Mutations in a nanobody designed against UPF0102 protein BHW58_06005

Target, the alphaproteobacterial UPF0102 protein BHW58_06005: MKADAKGHWAEFLARLLFRLKGYRIVAVNYVTGRGTNAGEVDFVACRQNVIVFVEVKQRSSLEKAAYAVKSRQQRRIWRAAEAFLQKHPQYAAFDVRFDAVTVCLPFKIRHLPDAFRF

Starting nanobody (VHH): EVQLVESGGGLVQPGGSLRLSCAASGFTVSSALMAWFRQAPGKEREFVAESTPAGNTYYGASVVGRFTMSRDDSKNTVYLQMNSLRAEDTAVYYCAAIVLVRPGFYGLYWGQGTLVTVSS

Predicted structure:
């Protein structure tokens, strides 16, 4: 649940970073399914023939980001990608990437491409 | 080039068993994230099971304890053994794969689905 003002700000900064890198945001706060087996991702962005599923982490320091990406959130982002791409066949042939963005407020930000490897 | 072909669907009585197969080509199942999803009429596609390259399996809450996913690397095939079937398990079952297609990039692939009907 990222409904508080700090969570909204962190997600806004992450989306801004992606737009500055030339991405178009195609979905925000995508959730499918229920419970611990649900798919979930903070936003989906695309550029050319690449579609990226992005999880935003708000942490007290950037060092904690690596620890957090080994969690069950990996499975949730993979399930979100499965569901999203099934529902949006225009992206079916795109190369897929799974990224994290860590934010330490107010403005420290790190983009971690390919953060959810098997 | 990548293909997933499901088989084994059919009509079965409540309490019965059925084994689904998903034969893969164009990649090695042991190096991919393999999954089963299902879609009942009028419902969203629902996660059923997954197998990671490390060999871990995970199940949806509605099927845990009744379904078992397995992998046969020599046949490049994954299976879904479905036991104690119920009417609510009636759905089209889909095989899915997330495959590393180049460093840092993945492809997502679906099979065509196989219908499972649980009915007296």
């Amino acid at each position: 649940m990222k409904a508080d003002a700090k969570g909204h700000w962190a997600e806004f900064l992450a989306r801004l970073l992606f737009r500055l890198k030339g991405y178009r945001i195609v979905a925000v706060n995508y959730v499918t399914g229920r419970g611990t087996n649900a798919g979930e991702v903070d936003f989906v962005a695309c550029r050319q023939n690449v579609i990226v599923f992005v999880e935003v982490k708000q942490r007290s320091s950037l060092e904690k980001a690596a620890y957090a990406v080994k969690s069950r959130q990996q499975r949730r982002i993979w399930r979100a990608a499965e569901a999203f791409l099934q529902k949006h066949p225009q992206y079916a042939a795109f190369d897929v990437r799974f990224d994290a963005v860590t934010v330490c407020l107010p403005f420290k930000i790190r983009h971690l491409p390919d953060a959810f490897r098997f | 080039e990548v293909q997933l072909v499901e088989s084994g669907g059919g009509l079965v009585q409540p309490g019965g068993s059925l084994r689904l197969s998903c034969a893969a080509s164009g990649f090695t199942v042991s190096s991919a994230l393999m999954a089963w999803f299902r879609q009942a009429p009028g419902k969203e596609r629902e996660f059923v099971a997954e197998s990671t390259p490390a060999g871990n399996t995970y199940y949806g809450a509605s099927v845990v304890g009744r379904f078992t996913m397995s992998r046969d690397d020599s046949k490049n095939t994954v299976y879904l053994q479905m036991n104690s079937l119920r009417a609510e398990d009636t759905a089209v079952y889909y095989c899915a794969a997330i495959v590393l297609v180049r460093p840092g990039f993945y492809g997502l692939y679906w099979g065509q689905g196989t219908l499972v009907t649980v009915s007296s």

The site comprised a helical face running from target Arg75 to Gln86, a strand containing Asp95 to Phe98, and the C-terminal loop ending at Phe118. The nanobody met it with its CDR loops and part of its framework. Numbering is sequential along each chain, and residues are the binder's unless marked as the target's. All structures and binding outcomes here were predicted by computation, and none was measured. Each mutant was built on and compared with the baseline, the best design up to that point.

Mutant 1. I98L+F105Y changed CDR3, where Ile98 lay against target Trp78, Glu82, Phe98 and Phe118, and Phe105 against target Val50, Asp95 and Arg97. The mutant was a much better predicted binder and became the baseline. Leu98 kept the aromatic contacts but left target Glu82. Tyr105 retained its packing and added a hydrogen bond to target Arg97. Elsewhere, Glu50 hydrogen-bonded to target Trp78, and Tyr106 traded its bond to target Asp114 for one to the Phe118 backbone. Tyrosine plausibly suits the partly charged surface, though neither mutation was tested alone.

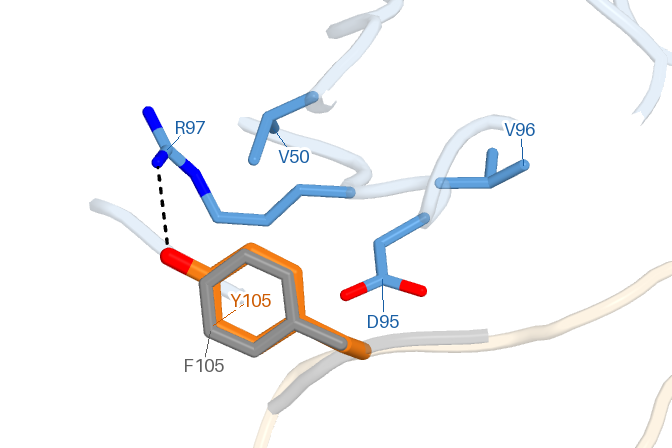
F105Y beside target Val50, Asp95, Val96 and Arg97, with the old side chain gray, the new one orange and the target's residues blue. The close-ups each come from a single predicted structure, whose polar contacts are dashed; the discussion ignores those that don't recur across predictions.

Mutant 2. In L33I+V101I+Y106W, the CDR1 residue Leu33 had rested on target Trp78 and Phe118, while Val101 only grazed target Asp95. Tyr106 had paired backbone to backbone with target Val96 and lain against target Phe98 and Phe118. The calculation strongly disfavored the mutant. No reliable complex emerged, so contacts could not explain the loss, although tryptophan lacks tyrosine's hydroxyl and needs more room.

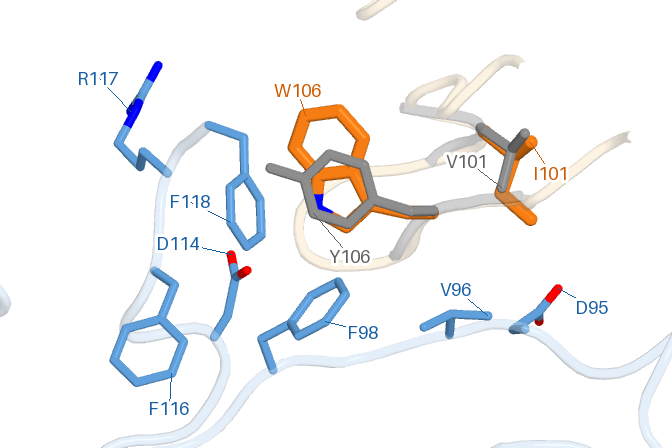
Y106W and V101I with target Asp95, Val96, Phe98 and Phe118.

Mutant 3. L100E+G107R+L108F replaced two CDR3 residues without stable target contacts, along with Leu108, which touched target Trp78, Glu82 and Leu85. Predicted binding improved greatly, and all three mutations entered the baseline. Arg107 formed a salt bridge with target Asp95 and a hydrogen bond to the target Ala93 backbone. Phe108 kept leucine's partners and also reached target Ala81. Charge pairing and fuller coverage of the helix were the likely gains. Glu100 sat near the like-charged target Asp114 and may simply have been tolerated.

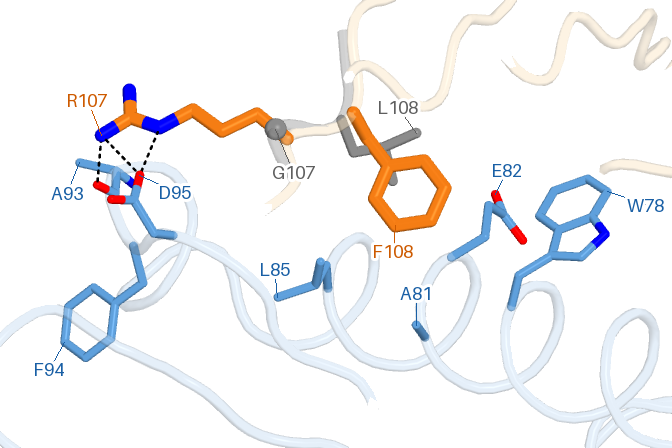
L108F and G107R with target Trp78, Ala81, Glu82, Leu85, Ala93 and Asp95.

Mutant 4. R102F+Y106L altered the CDR3 arginine salt-bridged to target Asp95 and the tyrosine lying against target Phe98 and Phe118. This was a far poorer predicted binder, with no dependable placement on the target. Phenylalanine cannot pair with a carboxylate, and leucine offers neither ring nor hydroxyl, so either change could have been responsible.

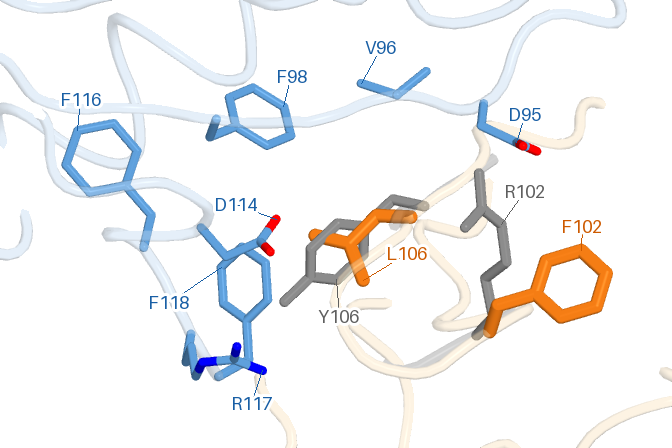
Y106L and R102F near target Asp95, Val96, Phe98 and Phe118.

Mutant 5. S31T+T52N+Y58L involved Ser31 in CDR1, which brushed target Phe118, and two CDR2 residues: Thr52, without a lasting contact, and Tyr58, which lay against target Arg75. The combination was heavily disfavored by the calculation. Thr31 lost its contact, Asn52 skimmed target Phe118, and Leu58 touched target Thr36 and Arg75. Tyr106 lost its bond to the target Phe118 backbone. A ring may suit arginine's flat guanidinium group better than leucine does.

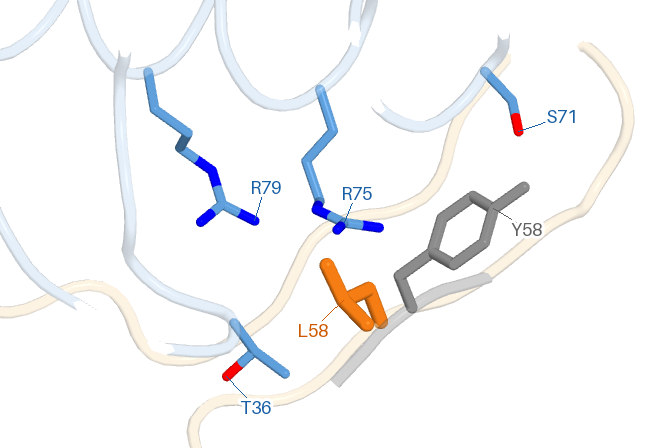
Y58L with target Thr36, Ser71, Arg75 and Arg79.

Mutant 6. E50Y+L98R+Y106H replaced Glu50 in CDR2, which was salt-bridged to target Arg79 and hydrogen-bonded to target Trp78, together with Leu98 and Tyr106, both against target Phe98 and Phe118. A much poorer predicted binder resulted. Tyr50 still touched the helix but made neither polar bond. Arg98 brought a charge among aromatic rings, and His106 left target Phe118 while bonding to target Asp114. Each was a plausible cost.

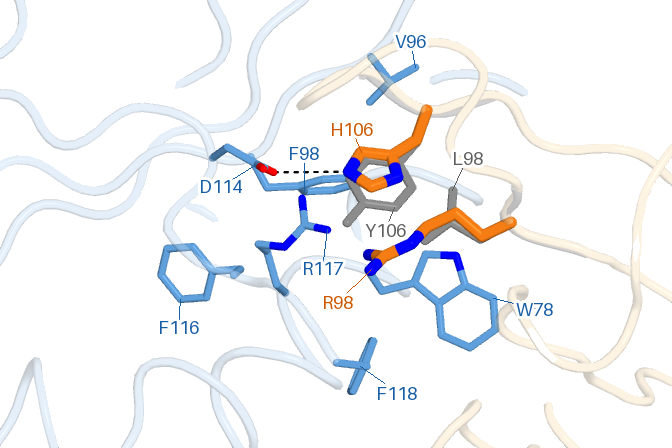
Y106H and L98R with target Trp78, Phe98, Asp114 and Phe118.

Mutant 7. Y58P+R102G+Y106R changed the residues that met target Arg75, Asp95 and the Phe98/Phe118 patch, respectively. The calculation favored the baseline by a wide margin. Pro58 still touched target Arg75, but Gly102 held no contact. Arg106 kept the backbone pairing and gained a salt bridge to target Asp114, yet left target Phe98 and approached the positive target Arg117. The new bridge evidently did not offset the combined losses.

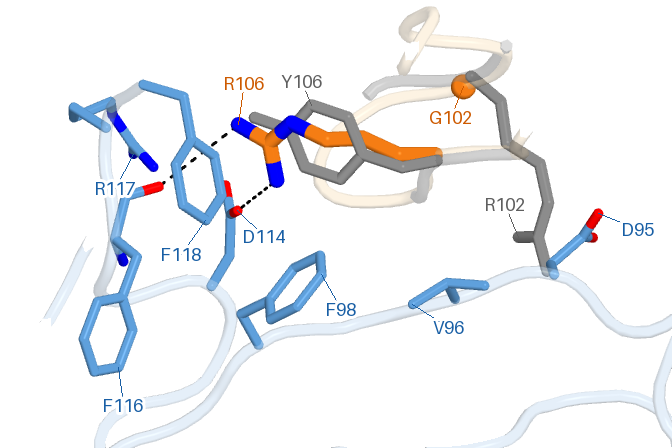
Y106R and R102G with target Asp95, Phe98, Asp114, Arg117 and Phe118.

Mutant 8. L33N+E50L+G104P replaced Leu33 beside target Trp78 and Phe118, Glu50 with its bonds to target Trp78 and Arg79, and Gly104, a CDR3 residue lightly touching target Val96, Arg97 and Asp114. Predicted binding fell sharply. Pro104 settled against target Arg97 and Asp114, but Asn33 lost target Trp78 and Leu50 merely grazed target Arg75. The framework residue Phe47 also left target Trp78 and Arg79, suggesting a weaker hold on the helix.

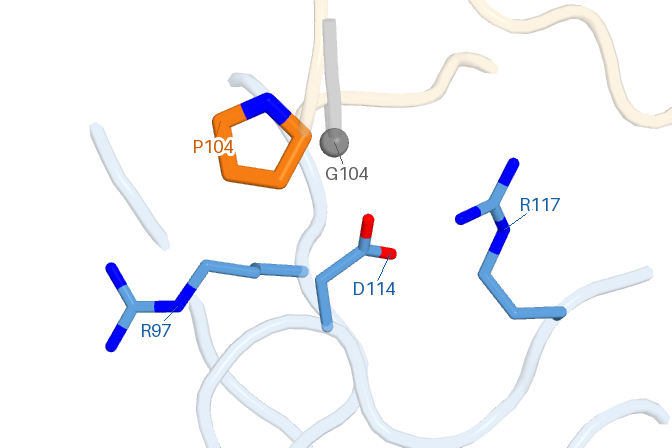
G104P with target Arg97, Asp114 and Arg117.

Mutant 9. Y58G+F108D removed the ring against target Arg75 and the ring covering target Trp78, Ala81, Glu82 and Leu85. The mutant was strongly disfavored, and the calculation found no trustworthy binding position. Aspartate would be expected to suit this largely hydrophobic patch poorly and to repel target Glu82, but its effect was not separated from that of Y58G.

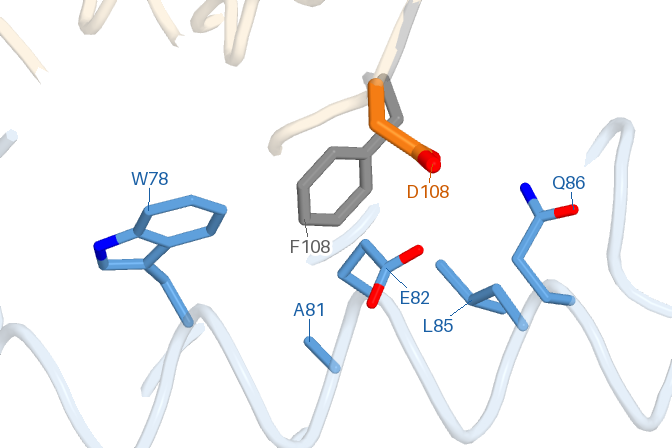
F108D with target Trp78, Ala81, Glu82, Leu85 and Gln86.

Mutant 10. N56R+V101I+R107G changed Asn56 in CDR2, which had no stable contact, Val101 at the edge of target Asp95, and Arg107, which bonded to target Asp95 and Ala93. It was a far poorer predicted binder and docked differently. Arg56 and Ile101 found no consistent partner, and Gly107 just brushed target Phe107. Losing the salt bridge was a likely contributor, although earlier designs had occupied the original site with glycine here.

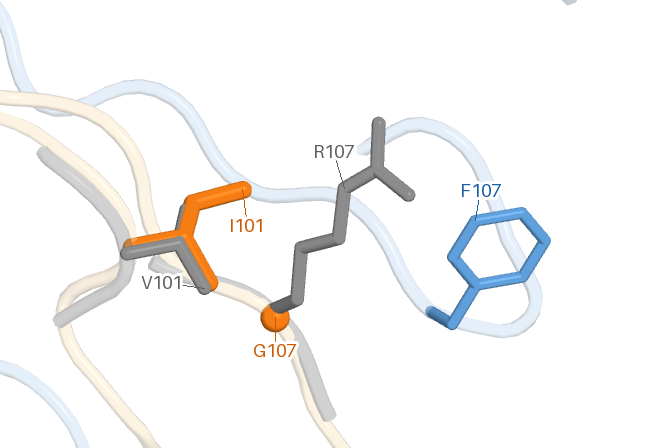
R107G and V101I with target Phe107.

Mutant 11. Y58H+R107K exchanged the ring against target Arg75 and the positive residue paired with target Asp95. The calculation rated it about level with the baseline, which was retained. His58 lay against target Arg75 and hydrogen-bonded to it. Lys107 kept the salt bridge without the bond to target Ala93. A ring at 58 and a positive charge at 107 appeared to preserve what mattered.

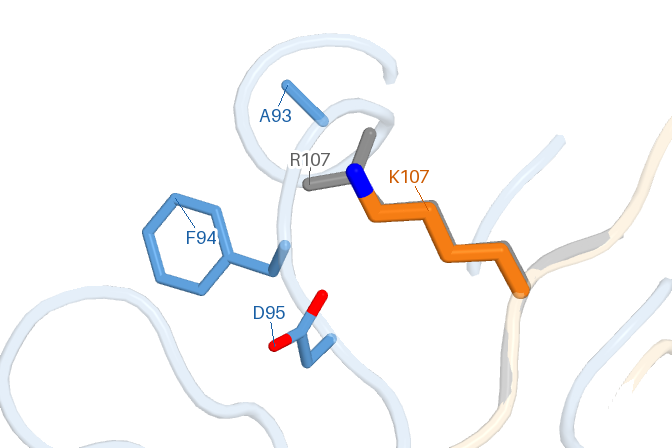
R107K with target Ala93, Phe94 and Asp95.

Mutant 12. L33G+R102E removed the side chain resting on target Trp78 and Phe118 and reversed the charge facing target Asp95. The mutant proved a much poorer predicted binder. It adopted another orientation, with Gly33 faintly touching target Leu20 and Glu102 unpartnered. Lost hydrophobic contact and repulsion from target Asp95 could both have destabilized the original arrangement.

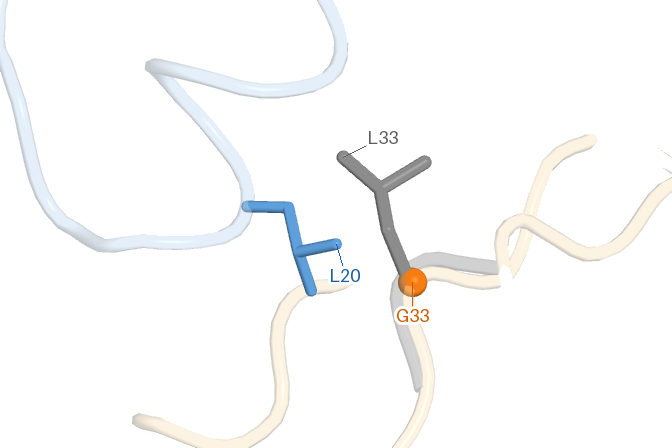
L33G with target Leu20.

Mutant 13. L98G+R102T+F108V shortened three CDR3 side chains, which had met target Phe98 and Phe118, target Asp95, and the target helix around Trp78, respectively. The calculation strongly disfavored it and could not place it reliably. Giving up hydrophobic bulk and a salt bridge together probably left too little to hold the loop in place.

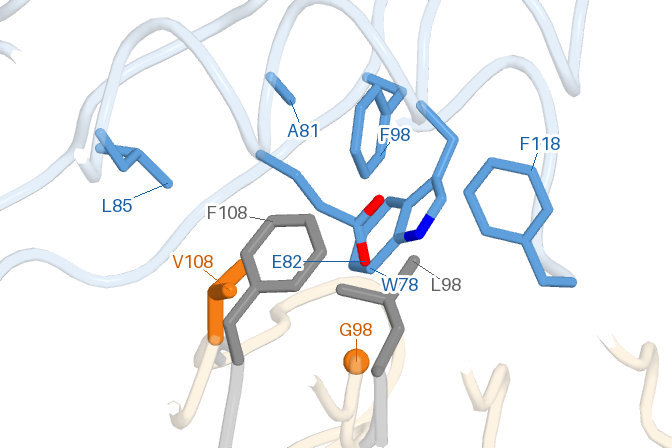
F108V and L98G with target Trp78, Leu85, Phe98 and Phe118.

Mutant 14. E50D+F108K shortened the acid paired with target Arg79 and put a charge in place of the ring over target Trp78, Ala81, Glu82 and Leu85. This was a poorer predicted binder. Asp50 bridged to target Arg75 instead, lost target Trp78 and came near the like-charged target Glu82. Lys108 only skimmed target Glu82, Leu85 and Ala92. Keeping an acid at 50 seemed insufficient when both positions left the tryptophan.

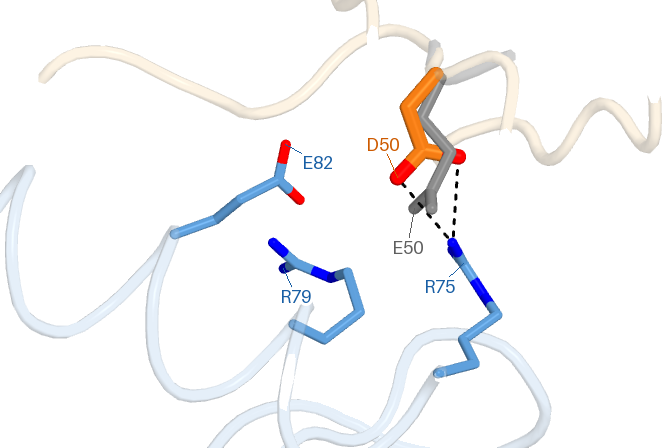
E50D with target Arg75, Arg79 and Glu82.

Mutant 15. Y105M+R107W replaced the tyrosine hydrogen-bonded to target Arg97 and the arginine paired with target Asp95. The baseline was far ahead in predicted binding. The mutant docked in a different way, with Met105 against target Leu62 and Arg110, and Trp107 against target Phe107 and Lys108. These more hydrophobic side chains presumably matched the charged strand less well.

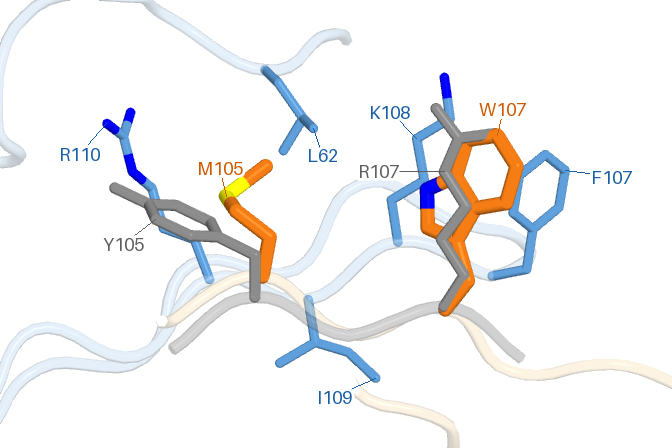
Y105M and R107W with target Leu62, Phe107, Lys108 and Arg110.

Mutant 16. E50V+F108H changed the acid bonded to target Trp78 and Arg79 and the ring spanning the target helix from Trp78 to Leu85. The calculation disfavored the mutant. Val50 touched target Arg75 and Trp78 without polar bonds. His108 touched and hydrogen-bonded to target Trp78 but gave up target Ala81, Glu82 and Leu85. The missing salt bridge and narrower coverage were both likely costs.

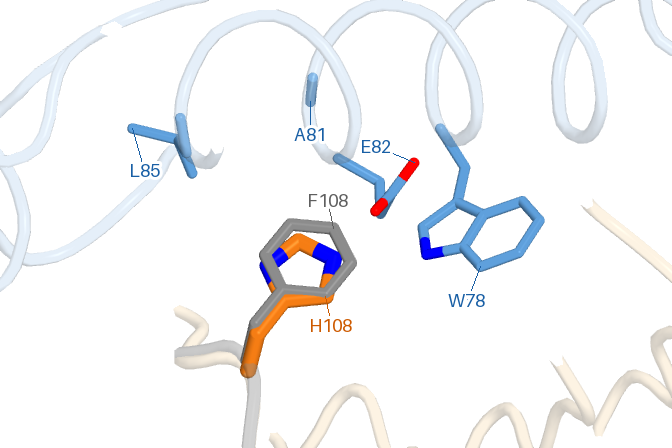
F108H with target Trp78, Ala81, Glu82 and Leu85.

Mutant 17. S31T+T52N+T57L altered Ser31, which brushed target Phe118, and two CDR2 threonines without lasting contacts. Predicted binding was essentially unchanged, and the baseline stayed. Thr31 made the same light contact, while Asn52 and Leu57 had no steady partners. Since mutant 5 shared S31T+T52N, its loss probably came from Y58L.

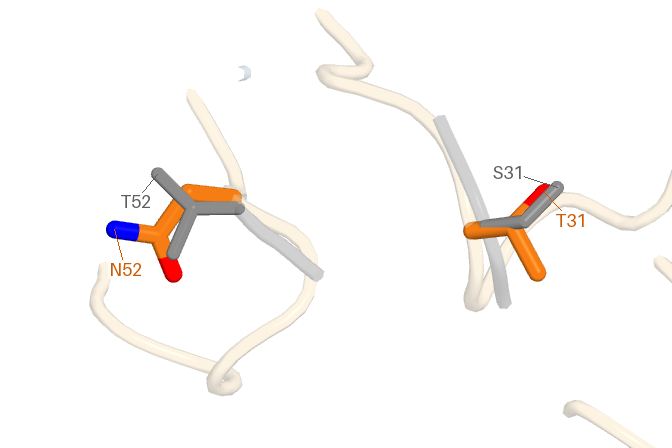
S31T and T52N, with no target residue close enough to be drawn.

Mutant 18. L98Y+Y106S enlarged one CDR3 residue lying against target Phe98 and Phe118 and shrank the other. The calculation disfavored this strongly. Tyr98 kept those partners and added target Val96, whereas Ser106 retained only the backbone pairing with target Val96. A ring at 98 apparently could not stand in for the one at 106.

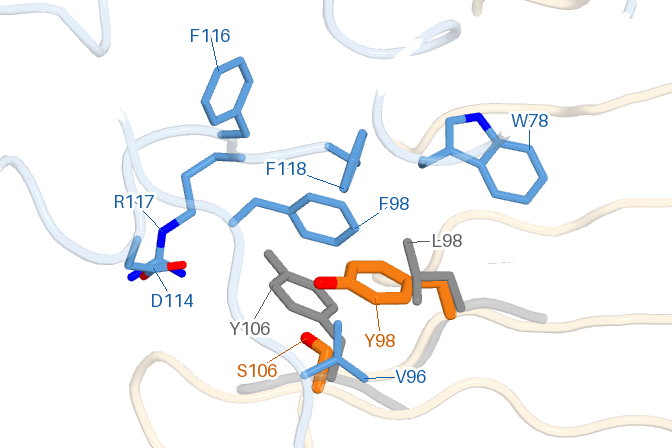
Y106S and L98Y with target Trp78, Val96, Phe98 and Phe118.

Mutant 19. L33I+R102S changed the leucine against target Trp78 and Phe118 and the arginine bridged to target Asp95. It was a much poorer predicted binder. Ile33 kept both partners, but Ser102 had none. Ala35 also left target Trp78, and Tyr106 lost its bond to the target Phe118 backbone. The lost salt bridge was the likelier cause, though isoleucine's different shape may have contributed.

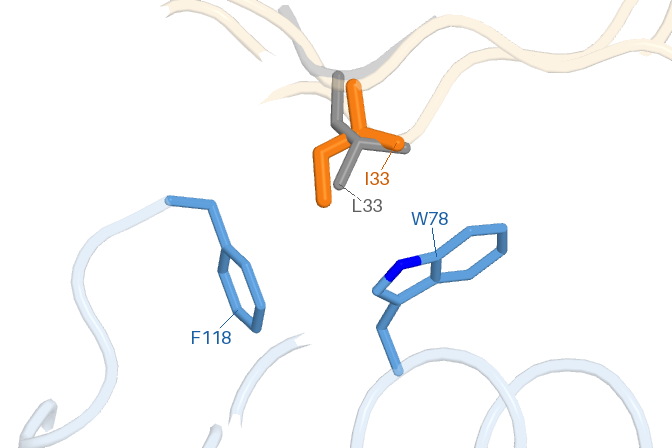
L33I with target Trp78 and Phe118.

The best design overall was mutant 3, carrying I98L+L100E+F105Y+G107R+L108F. It was a far better predicted binder than the start, and its interface was modelled with confidence.

Final sequence: EVQLVESGGGLVQPGGSLRLSCAASGFTVSSALMAWFRQAPGKEREFVAESTPAGNTYYGASVVGRFTMSRDDSKNTVYLQMNSLRAEDTAVYYCAALVEVRPGYYRFYWGQGTLVTVSS

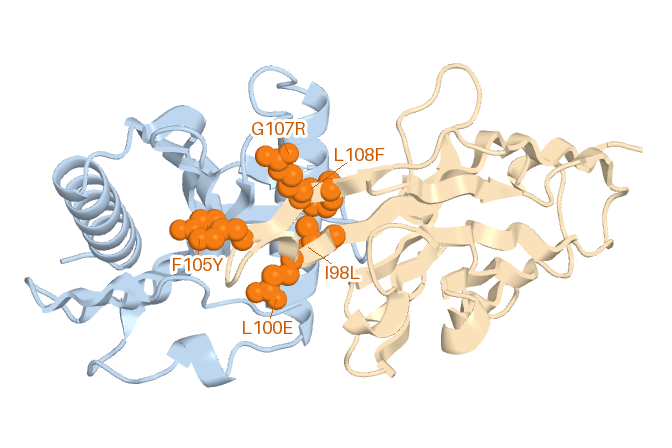
The whole final complex, with the target pale blue, the binder pale orange and side chains that differ from the start shown as orange spheres.

The predictions favored hydrophobic cover over target Trp78, Phe98 and Phe118: leucines at binder positions 33 and 98, tyrosine at 106, and phenylalanine at 108 extending to target Leu85. Framework residues Phe37, Arg45, Phe47 and Trp110 completed the contact with the helix. Tyr106 also paired with the target strand, but that backbone bond persisted in poorer mutants, so its side chain probably mattered too.

Around this core, the calculation favored matched polar groups: glutamate at 50 for target Trp78 and Arg79, tyrosine or histidine at 58 for target Arg75, and tyrosine at 105 for target Arg97. Target Asp95 was best met by arginine at 102 together with arginine or lysine at 107. Positions 31, 52 and 57 tolerated the changes tried.

Disfavored designs shrank the hydrophobic residues, put charges at 98, 106 or 108, or removed the positive charges facing target Asp95. Every mutant that replaced Glu50, Arg102, Tyr106 or Phe108 was a poorer predicted binder. Because mutations always came in combination, these preferences remain inferences about the individual positions.